The target was a DNA-binding transcriptional regulator of the Lrp family from Thermocatellispora tengchongensis. The site spanned two strands and their neighbouring helices and loops, and the binder was an antibody Fv.

Target sequence: MERDHDPTGWTFLTRHARALILIHRDPHIRIRDLATAMGTTERTAQNIVADLTADGYLTRLRTGRRTTYLIDSTKSLRYPPAAPLPVSVLLEVLAASAPQAITPAARPSAPML

Starting antibody: VH: EVQLVQSGAEVKKPGESLKISCKGSGYSFTLYWLGWVRQMPGKGLEWMGMIDPYSSYTRYSPSFQGQVTISADKSITTAYLQWSSLKASDTAMYYCARVQAFDRGLIVDPWGQGTLVTVSS VL: DIVMTQTPLSSPVTLGQPASISCRSSQSLLNRYGINALSWLQQRPGQPPRLLIYKASDRFSGVPDRFSGSGAGTDFTLKISRVEAEDVGVYYCMQLLEDPITFGGGTKVEIK

Folding the sequences together gives this model.
């Protein structure tokens, strides 16, 4: 199931690209928080993560009852008409950090999260 | 060429602090995780934990939680392993290694050359 | 934690003969995409570990074809078809399915 549109208009990046960026920023992100950040449903977020994992862009590491995601940044972007650029290009361009450190409010510190 | 270069051997006394380093080069440091592995003299390998240098998200194996600190400084492409108060039982070889999603799996490659830490009275 | 058990502890082998190393995990290493999250490492004397095999059977770049991995689920095998002098060392299996990452106890291969 897929939502039709962002109610504020269009964006430059596909939902799959945005999911990769968000997971790169928080590799332990919960599906509900990913969905919220993407402005979509949990089912849609699950389907996007499943697509990325099935195609090898994400690999799961089980961390208790939750998942940590690692990105294969060497895989080509899914846009055949352009020269094949790796995912690393997307992440490096969009991962340029602000001068302030990100303060993770929900960083896991206990088992069973 | 992708390399992990660790700081030199250390001889310390119990109760002293220590911070050893692992400098990555030849790759984009923030796109890969870094793990630390202990090898006690004559023993096998023990996973200590790992860090994502981009997010600073860090995981510790339970027996090392609260015993060491894993950190990274992405501006100088360096990860650290740190003790606030060394024990004689901390005498070991310590390796860093890069953790990577690859070919629909995970691999750990390359490995640093190791840092020998000797803690004795 | 997933417990990894290796046998034998020591494998003395005549030069040019095969060696076989077993690794058993306390739970299946097969993920939901059909991938076995098992690697084999080699540690030569005085050297850091080196990746040989990943995903149970895939040979890593630069690893000679005399090394092969097989198995699935909970039972895995590393074989060296013809042991050479440079193959002396300790071999470890390693699971990458769940944190904490865990190793087998090691198998020492030596020339007799």
């Amino acid at each position: 199931m897929e939502r039709d549109h962002d109610p504020t208009g269009w964006t430059f990046l596909t939902r799959h690209a945005r999911a990769l960026i968000l997971i790169h920023r928080d590799p332990h992100i919960r599906i509900r928080d990913l969905a919220t950040a993407m402005g979509t449903t949990e089912r849609t977020a699950q389907n996007i993560v499943a697509d990325l994992t099935a195609d090898g862009y994400l690999t799961r590491l089980r961390t208790g009852r939750r998942t940590t995601y690692l990105i294969d940044s060497t895989k080509s972007l899914r846009y055949p008409p352009a020269a094949p650029l790796p995912v690393s290009v997307l992440l490096e361009v969009l991962a340029a950090s602000a001068p302030q450190a990100i303060t993770p409010a929900a960083r896991p510190s206990a088992p069973m999260l | 060429e992708v390399q992990l270069v660790q700081s030199g051997a250390e001889v310390k006394k119990p109760g002293e602090s220590l911070k050893i380093s692992c400098k990555g080069s030849g790759y984009s440091f923030t796109l890969y995780w870094l793990g630390w592995v202990r090898q006690m003299p004559g023993k096998g390998l023990e996973w200590m934990g790992m860090i994502d240098p981009y997010s600073s998200y860090t995981r510790y194996s339970p027996s090392f939680q609260g015993q060491v600190t894993i950190s990274a400084d992405k501006s100088i492409t360096t990860a650290y392993l740190q003790w606030s108060s060394l024990k004689a039982s901390d005498t070991a070889m310590y390796y860093c290694a890069r953790v990577q999603a690859f070919d629909r799996g995970l691999i750990v490659d390359p490995w640093g050359q190791g840092t020998l830490v000797t803690v004795s009275s | 934690d997933i417990v990894m058990t290796q046998t034998p502890l020591s494998s003395p082998v005549t030069l040019g003969q095969p060696a076989s190393i077993s690794c058993r995990s306390s739970q299946s290493l097969l993920n939901r995409y059909g991938i076995n999250a098992l690697s084999w490492l080699q540690q030569r004397p005085g050297q850091p570990p080196r990746l040989l095999i990943y995903k149970a059977s895939d040979r890593f770049s630069g690893v000679p074809d005399r090394f092969s991995g097989s198995g699935a689920g909970t039972d895995f095998t590393l074989k060296i078809s013809r042991v050479e002098a440079e193959d002396v060392g300790v071999y470890y299996c390693m699971q990458l399915l769940e944190d904490p990452i865990t190793f087998g106890g090691g198998t020492k291969v030596e020339i007799k």

Antibody residues carry the prefix H: (heavy chain) or L: (light chain), and target residues have none. Numbering is sequential along each chain.

At the start, the heavy chain covered Pro27, Leu61 and Leu70 and reached the helix containing Glu92, while the light chain paired with the backbone of Arg62. Each candidate was built on, and compared with, the parent sequence, the best design up to that point. Structures, and whether binding rose, fell or held, were computed rather than measured.

## Candidate 1: H:Met50 and H:Phe102

The first candidate combined H:methionine 50 to valine with H:phenylalanine 102 to lysine. The methionine had rested against Leu61, and the phenylalanine had only grazed Asp72. The pair was predicted to be harmless, and the parent sequence stayed. The shorter valine lost Leu61, suggesting that this contact was dispensable, and the lysine formed no salt bridge with Asp72.

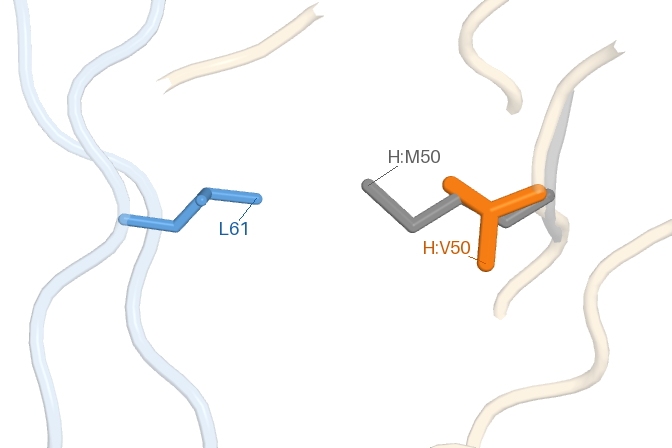
H:methionine 50 to valine beside Leu61, with the old side chain in gray, the new in orange and the target in blue. These views use one predicted model apiece and draw its polar contacts as dashes; the description keeps to bonds found in a majority of the models.

## Candidate 2: H:Tyr54 and H:Gln100

Next came H:tyrosine 54 to phenylalanine and H:glutamine 100 to arginine. The tyrosine had lain against His24, Arg25 and Ala95, hydrogen bonding to the Ala95 backbone, while the glutamine had no lasting partner. The result was a predicted gain, and both substitutions were carried forward.

Phenylalanine lost the hydrogen bond but kept the packing and added Ala96. The arginine merely brushed Leu70, and Ser73 traded contact with H:Leu31 for a hydrogen bond with H:Tyr32. Neither substitution could be credited from this comparison alone.

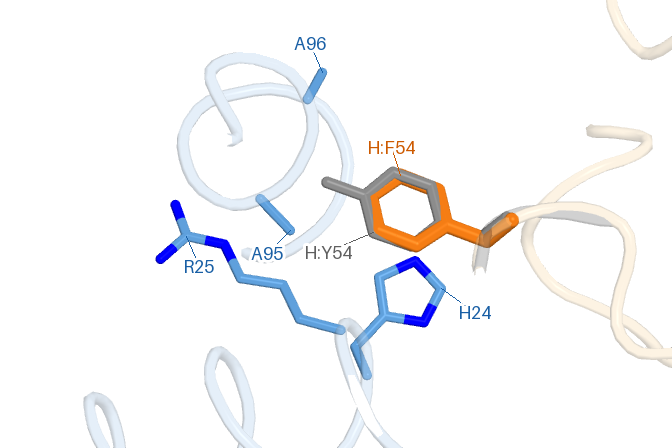
H:tyrosine 54 to phenylalanine among His24, Arg25, Ala95 and Ala96.

## Candidate 3: H:Thr30 and L:Asp99

H:threonine 30 to valine was paired with L:aspartate 99 to proline. The threonine had skimmed His24. The aspartate, in CDR-L3, had touched Leu61 and Thr63 and shared a backbone hydrogen bond with Arg62. The modelled interaction got far weaker, and the pair was dropped.

Both L:Pro99 and L:Leu97 lacked the backbone bonds to Arg62, although new hydrogen bonds reached Thr63, Arg66 and Thr68. Proline has no amide hydrogen and restricts the backbone, so it plausibly disrupted the pairing. A cost from the valine, still skimming His24, could not be excluded.

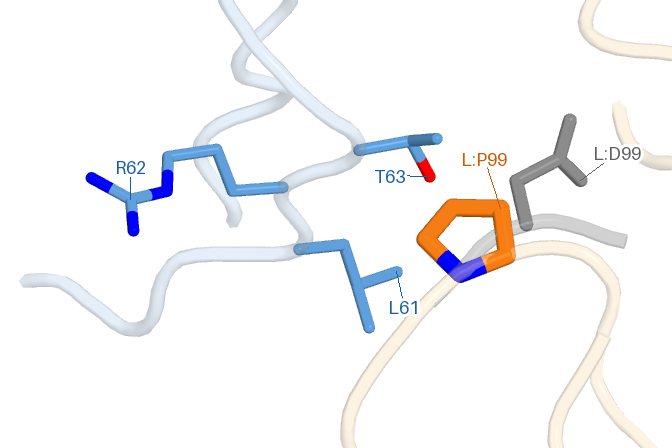
L:aspartate 99 to proline beside Leu61, Arg62 and Thr63.

## Candidate 4: L:Tyr33

In CDR-L1, L:tyrosine 33 to glutamate replaced a residue that touched Thr53 and Ala54 and hydrogen bonded to Arg60. This candidate came out ahead in the prediction and became the parent sequence.

Glutamate kept Thr53 and formed a salt bridge with Arg60. Elsewhere, H:Arg100 gained a salt bridge with Asp72 and a hydrogen bond to Thr74, while heavy-chain contacts with Ile71 and Ser73 lapsed. Better charge pairing was the likely reason for the gain.

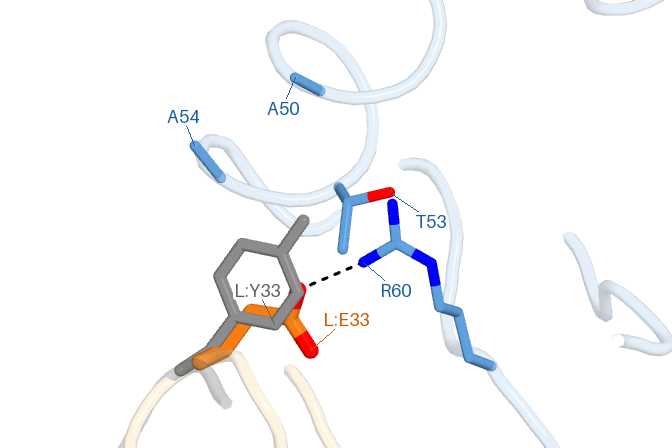
L:tyrosine 33 to glutamate near Thr53, Ala54 and Arg60.

## Candidate 5: H:Arg59

H:arginine 59 to glutamine altered a CDR-H2 residue that leaned on Thr63. The prediction was level, so the substitution was not kept. Glutamine hydrogen bonded to Thr63 and Thr68, while H:Met50 lost Leu61. The new bonds may have done little more than replace bonds to water.

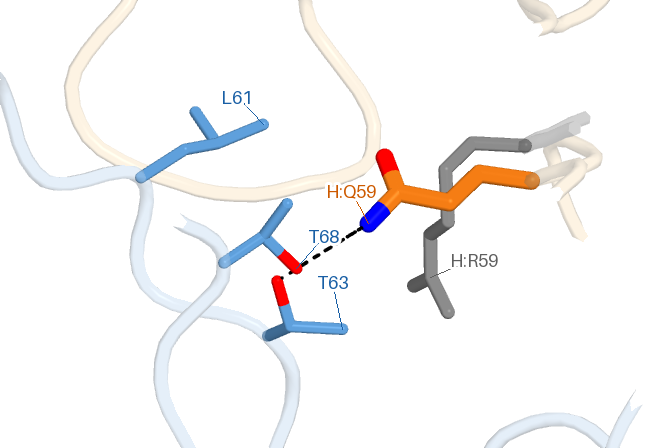
H:arginine 59 to glutamine with Leu61, Thr63 and Thr68.

## Candidate 6: H:Phe54 and L:Arg32

This candidate joined H:phenylalanine 54 to proline with L:arginine 32 to lysine. The ring had covered His24, Arg25, Ala95 and Ala96, and the arginine had sat against the similarly charged Arg60. A predicted loss followed, and both were discarded.

Proline retained only a faint contact with His24, and the lysine left a positive charge near Arg60. H:Tyr57 also lost Pro27, and H:Arg100 lost Thr74. The missing aromatic packing seemed the likelier cause, though it was not tested alone.

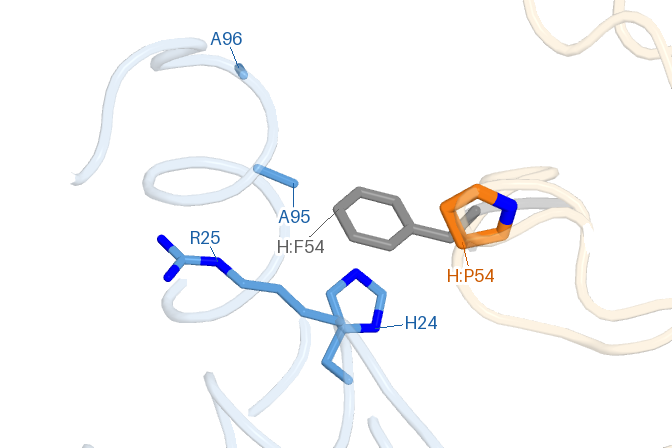
H:phenylalanine 54 to proline with His24, Arg25, Ala95 and Ala96.

## Candidate 7: L:Glu33

L:glutamate 33 to aspartate shortened the side chain that touched Thr53 and paired with Arg60. The modelled interaction held steady, and glutamate stayed. Aspartate made both contacts too, suggesting that charge mattered more than length.

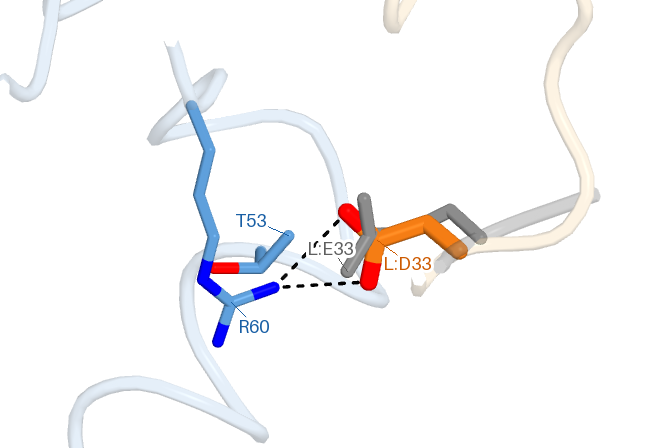
L:glutamate 33 to aspartate beside Thr53 and Arg60.

## Candidate 8: H:Asp103

H:aspartate 103 to lysine reversed a CDR-H3 charge in marginal contact with Asp72. It was predicted to be harmless but was not adopted. Lysine was just as peripheral, probably too loosely placed to profit from the opposite charge.

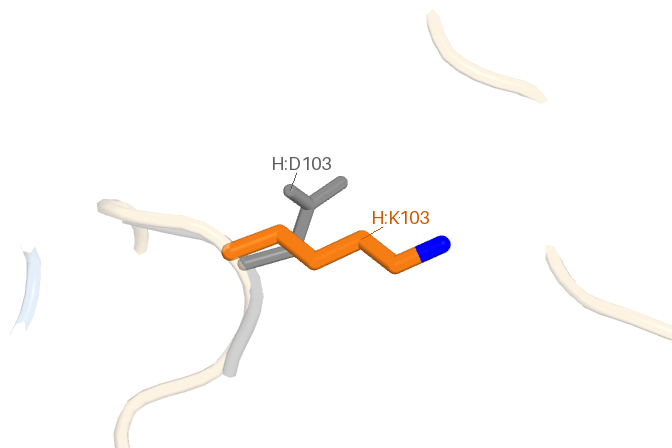
H:aspartate 103 to lysine, with no target residue close enough to be drawn.

## Candidate 9: H:Ser56

H:serine 56 to lysine changed a CDR-H2 position with no stable target contact. The candidate tied with the parent sequence in the prediction and was set aside. Packing shifted around Pro27, Leu61 and Thr68, but the lysine found no steady partner, which likely explained the tie.

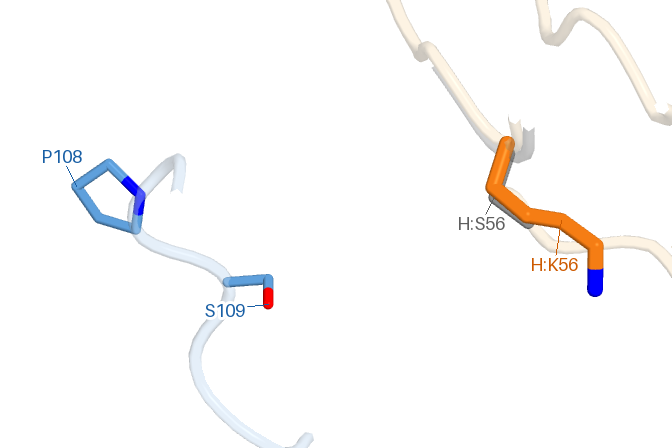
H:serine 56 to lysine, shown with Pro108 and Ser109.

## Candidate 10: H:Arg104

H:arginine 104 to glycine removed a CDR-H3 side chain at the fringe of Ala54, Gly56 and Thr59. Predicted binding was about the same, and arginine remained. Glycine still grazed Gly56 and Thr59, and H:Ala101 regained Ile71. The long side chain apparently contributed little.

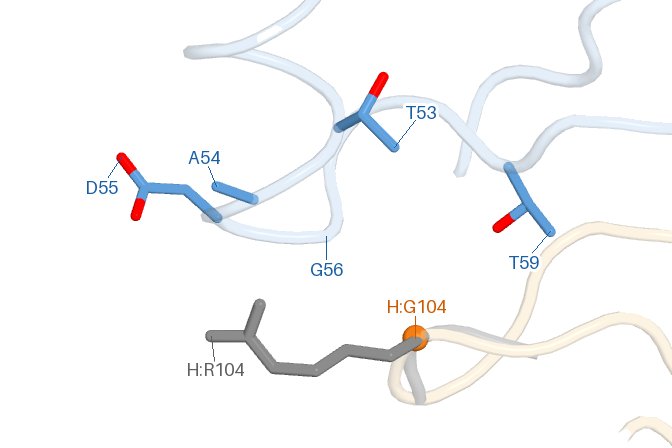
H:arginine 104 to glycine near Ala54, Gly56 and Thr59.

## Candidate 11: L:Arg32

L:arginine 32 to glycine took away the positive side chain lying against Arg60. Neither gain nor loss was predicted, so the parent sequence stood. Glycine made no lasting contact, and any relief from repulsion may have been offset by lost packing.

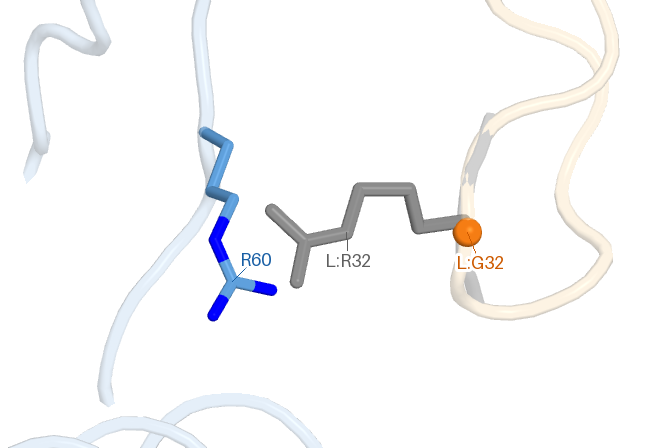
L:arginine 32 to glycine beside Arg60.

## Candidate 12: H:Phe102

H:phenylalanine 102 to tyrosine added a hydroxyl to the ring that brushed Asp72. It came out even in the prediction and was not retained. Like lysine earlier, tyrosine scarcely reached Asp72, consistent with a tolerant position at the edge of the interface.

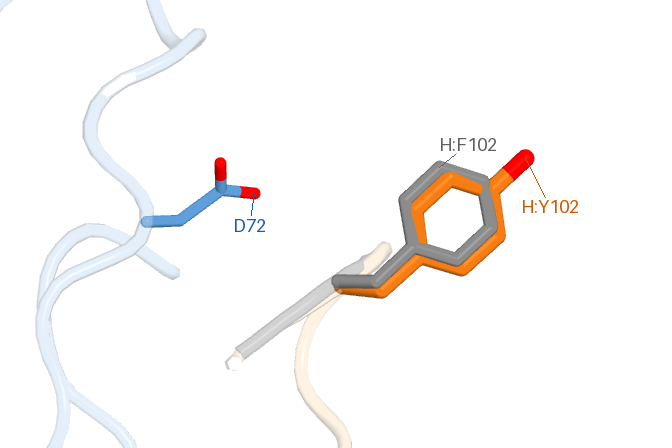
H:phenylalanine 102 to tyrosine near Asp72.

## Candidate 13: H:Trp33

In CDR-H1, H:tryptophan 33 to phenylalanine shrank the ring seated on Pro27, Thr68 and Leu70. The modelled interaction got stronger, and the substitution entered the parent sequence. Phenylalanine kept all three contacts, while H:Tyr57 gained packing and a hydrogen bond with Thr68. The smaller ring may have let that tyrosine settle closer.

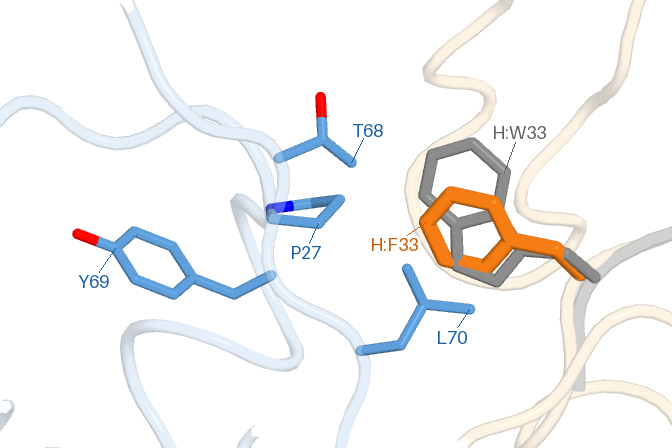
H:tryptophan 33 to phenylalanine with Pro27, Thr68, Tyr69 and Leu70.

## Candidate 14: H:Phe54

H:phenylalanine 54 to tyrosine restored the starting residue where the ring now touched His24, Arg25 and Ala95. The prediction showed no clear change, and phenylalanine stayed. Tyrosine kept those contacts and recovered its bond to the Ala95 backbone. The two rings thus looked interchangeable, pointing indirectly to H:Arg100 as the source of candidate 2's gain.

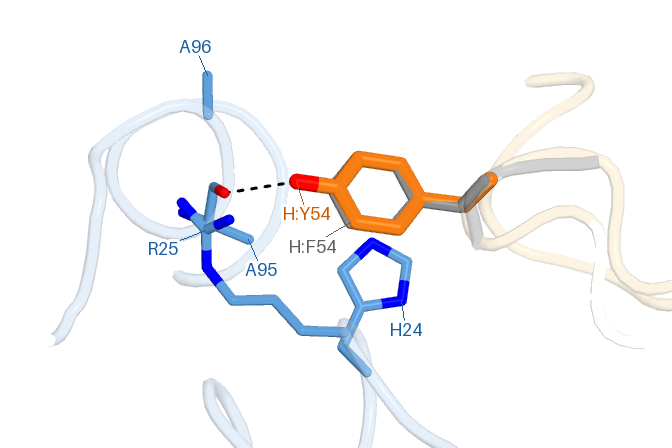
H:phenylalanine 54 to tyrosine among His24, Arg25, Ala95 and Ala96.

## Candidate 15: H:Asp52

H:aspartate 52 to tyrosine enlarged a CDR-H2 residue resting on Pro27. The modelled interaction was about as strong as before, and aspartate was kept. Tyrosine held Pro27 and added packing and a hydrogen bond with His24. H:Arg104 reached Asp55, and H:Met50 lost Leu61. The contacts did not explain why no gain followed.

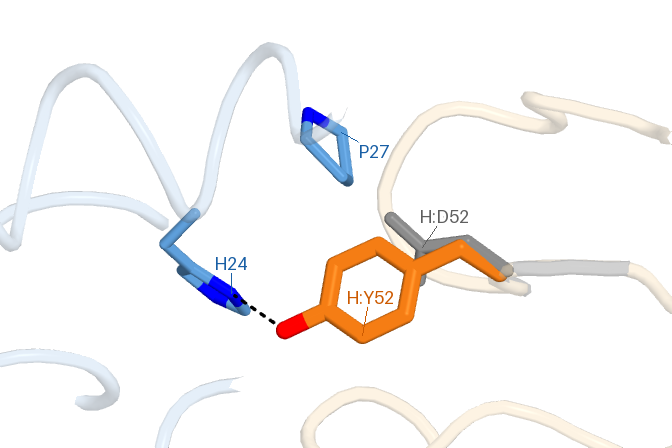
H:aspartate 52 to tyrosine beside His24 and Pro27.

## What the predictions favored

Candidate 13 was the best overall, far ahead of the start in the prediction and with a confidently modelled interface. It carried H:tryptophan 33 to phenylalanine, H:tyrosine 54 to phenylalanine, H:glutamine 100 to arginine and L:tyrosine 33 to glutamate.

Final antibody: VH: EVQLVQSGAEVKKPGESLKISCKGSGYSFTLYFLGWVRQMPGKGLEWMGMIDPFSSYTRYSPSFQGQVTISADKSITTAYLQWSSLKASDTAMYYCARVRAFDRGLIVDPWGQGTLVTVSS VL: DIVMTQTPLSSPVTLGQPASISCRSSQSLLNREGINALSWLQQRPGQPPRLLIYKASDRFSGVPDRFSGSGAGTDFTLKISRVEAEDVGVYYCMQLLEDPITFGGGTKVEIK

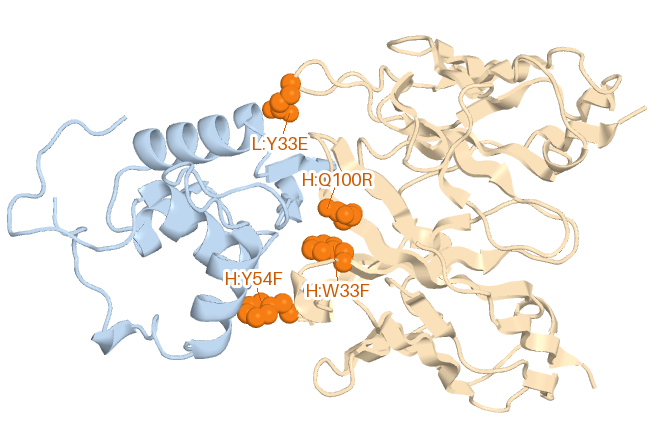
The final complex, with the target in pale blue, the antibody in pale orange and side chains that differ from the start as orange spheres.

The predictions favored aromatic packing at two places. Over Pro27, Thr68 and Leu70, H:Phe33 was preferred to tryptophan. Against His24, Arg25 and Ala95, H:Phe54 and tyrosine served about equally. H:Leu31, H:Tyr57, H:Ala101 and H:Leu106 supplied further packing, though none was varied.

They also favored opposite charges close enough to pair: glutamate or aspartate at L:33 for Arg60, and probably H:Arg100 for Asp72. Arg62 was held by a salt bridge from L:Glu98 and backbone bonds from L:Leu97 and L:Asp99.

Peripheral charges and extra hydrogen bonds did not reliably bring a predicted gain. The substitutions to avoid, each seen only alongside a second change, appeared to be proline at L:99, where the backbones paired, and proline in place of the aromatic ring at H:54.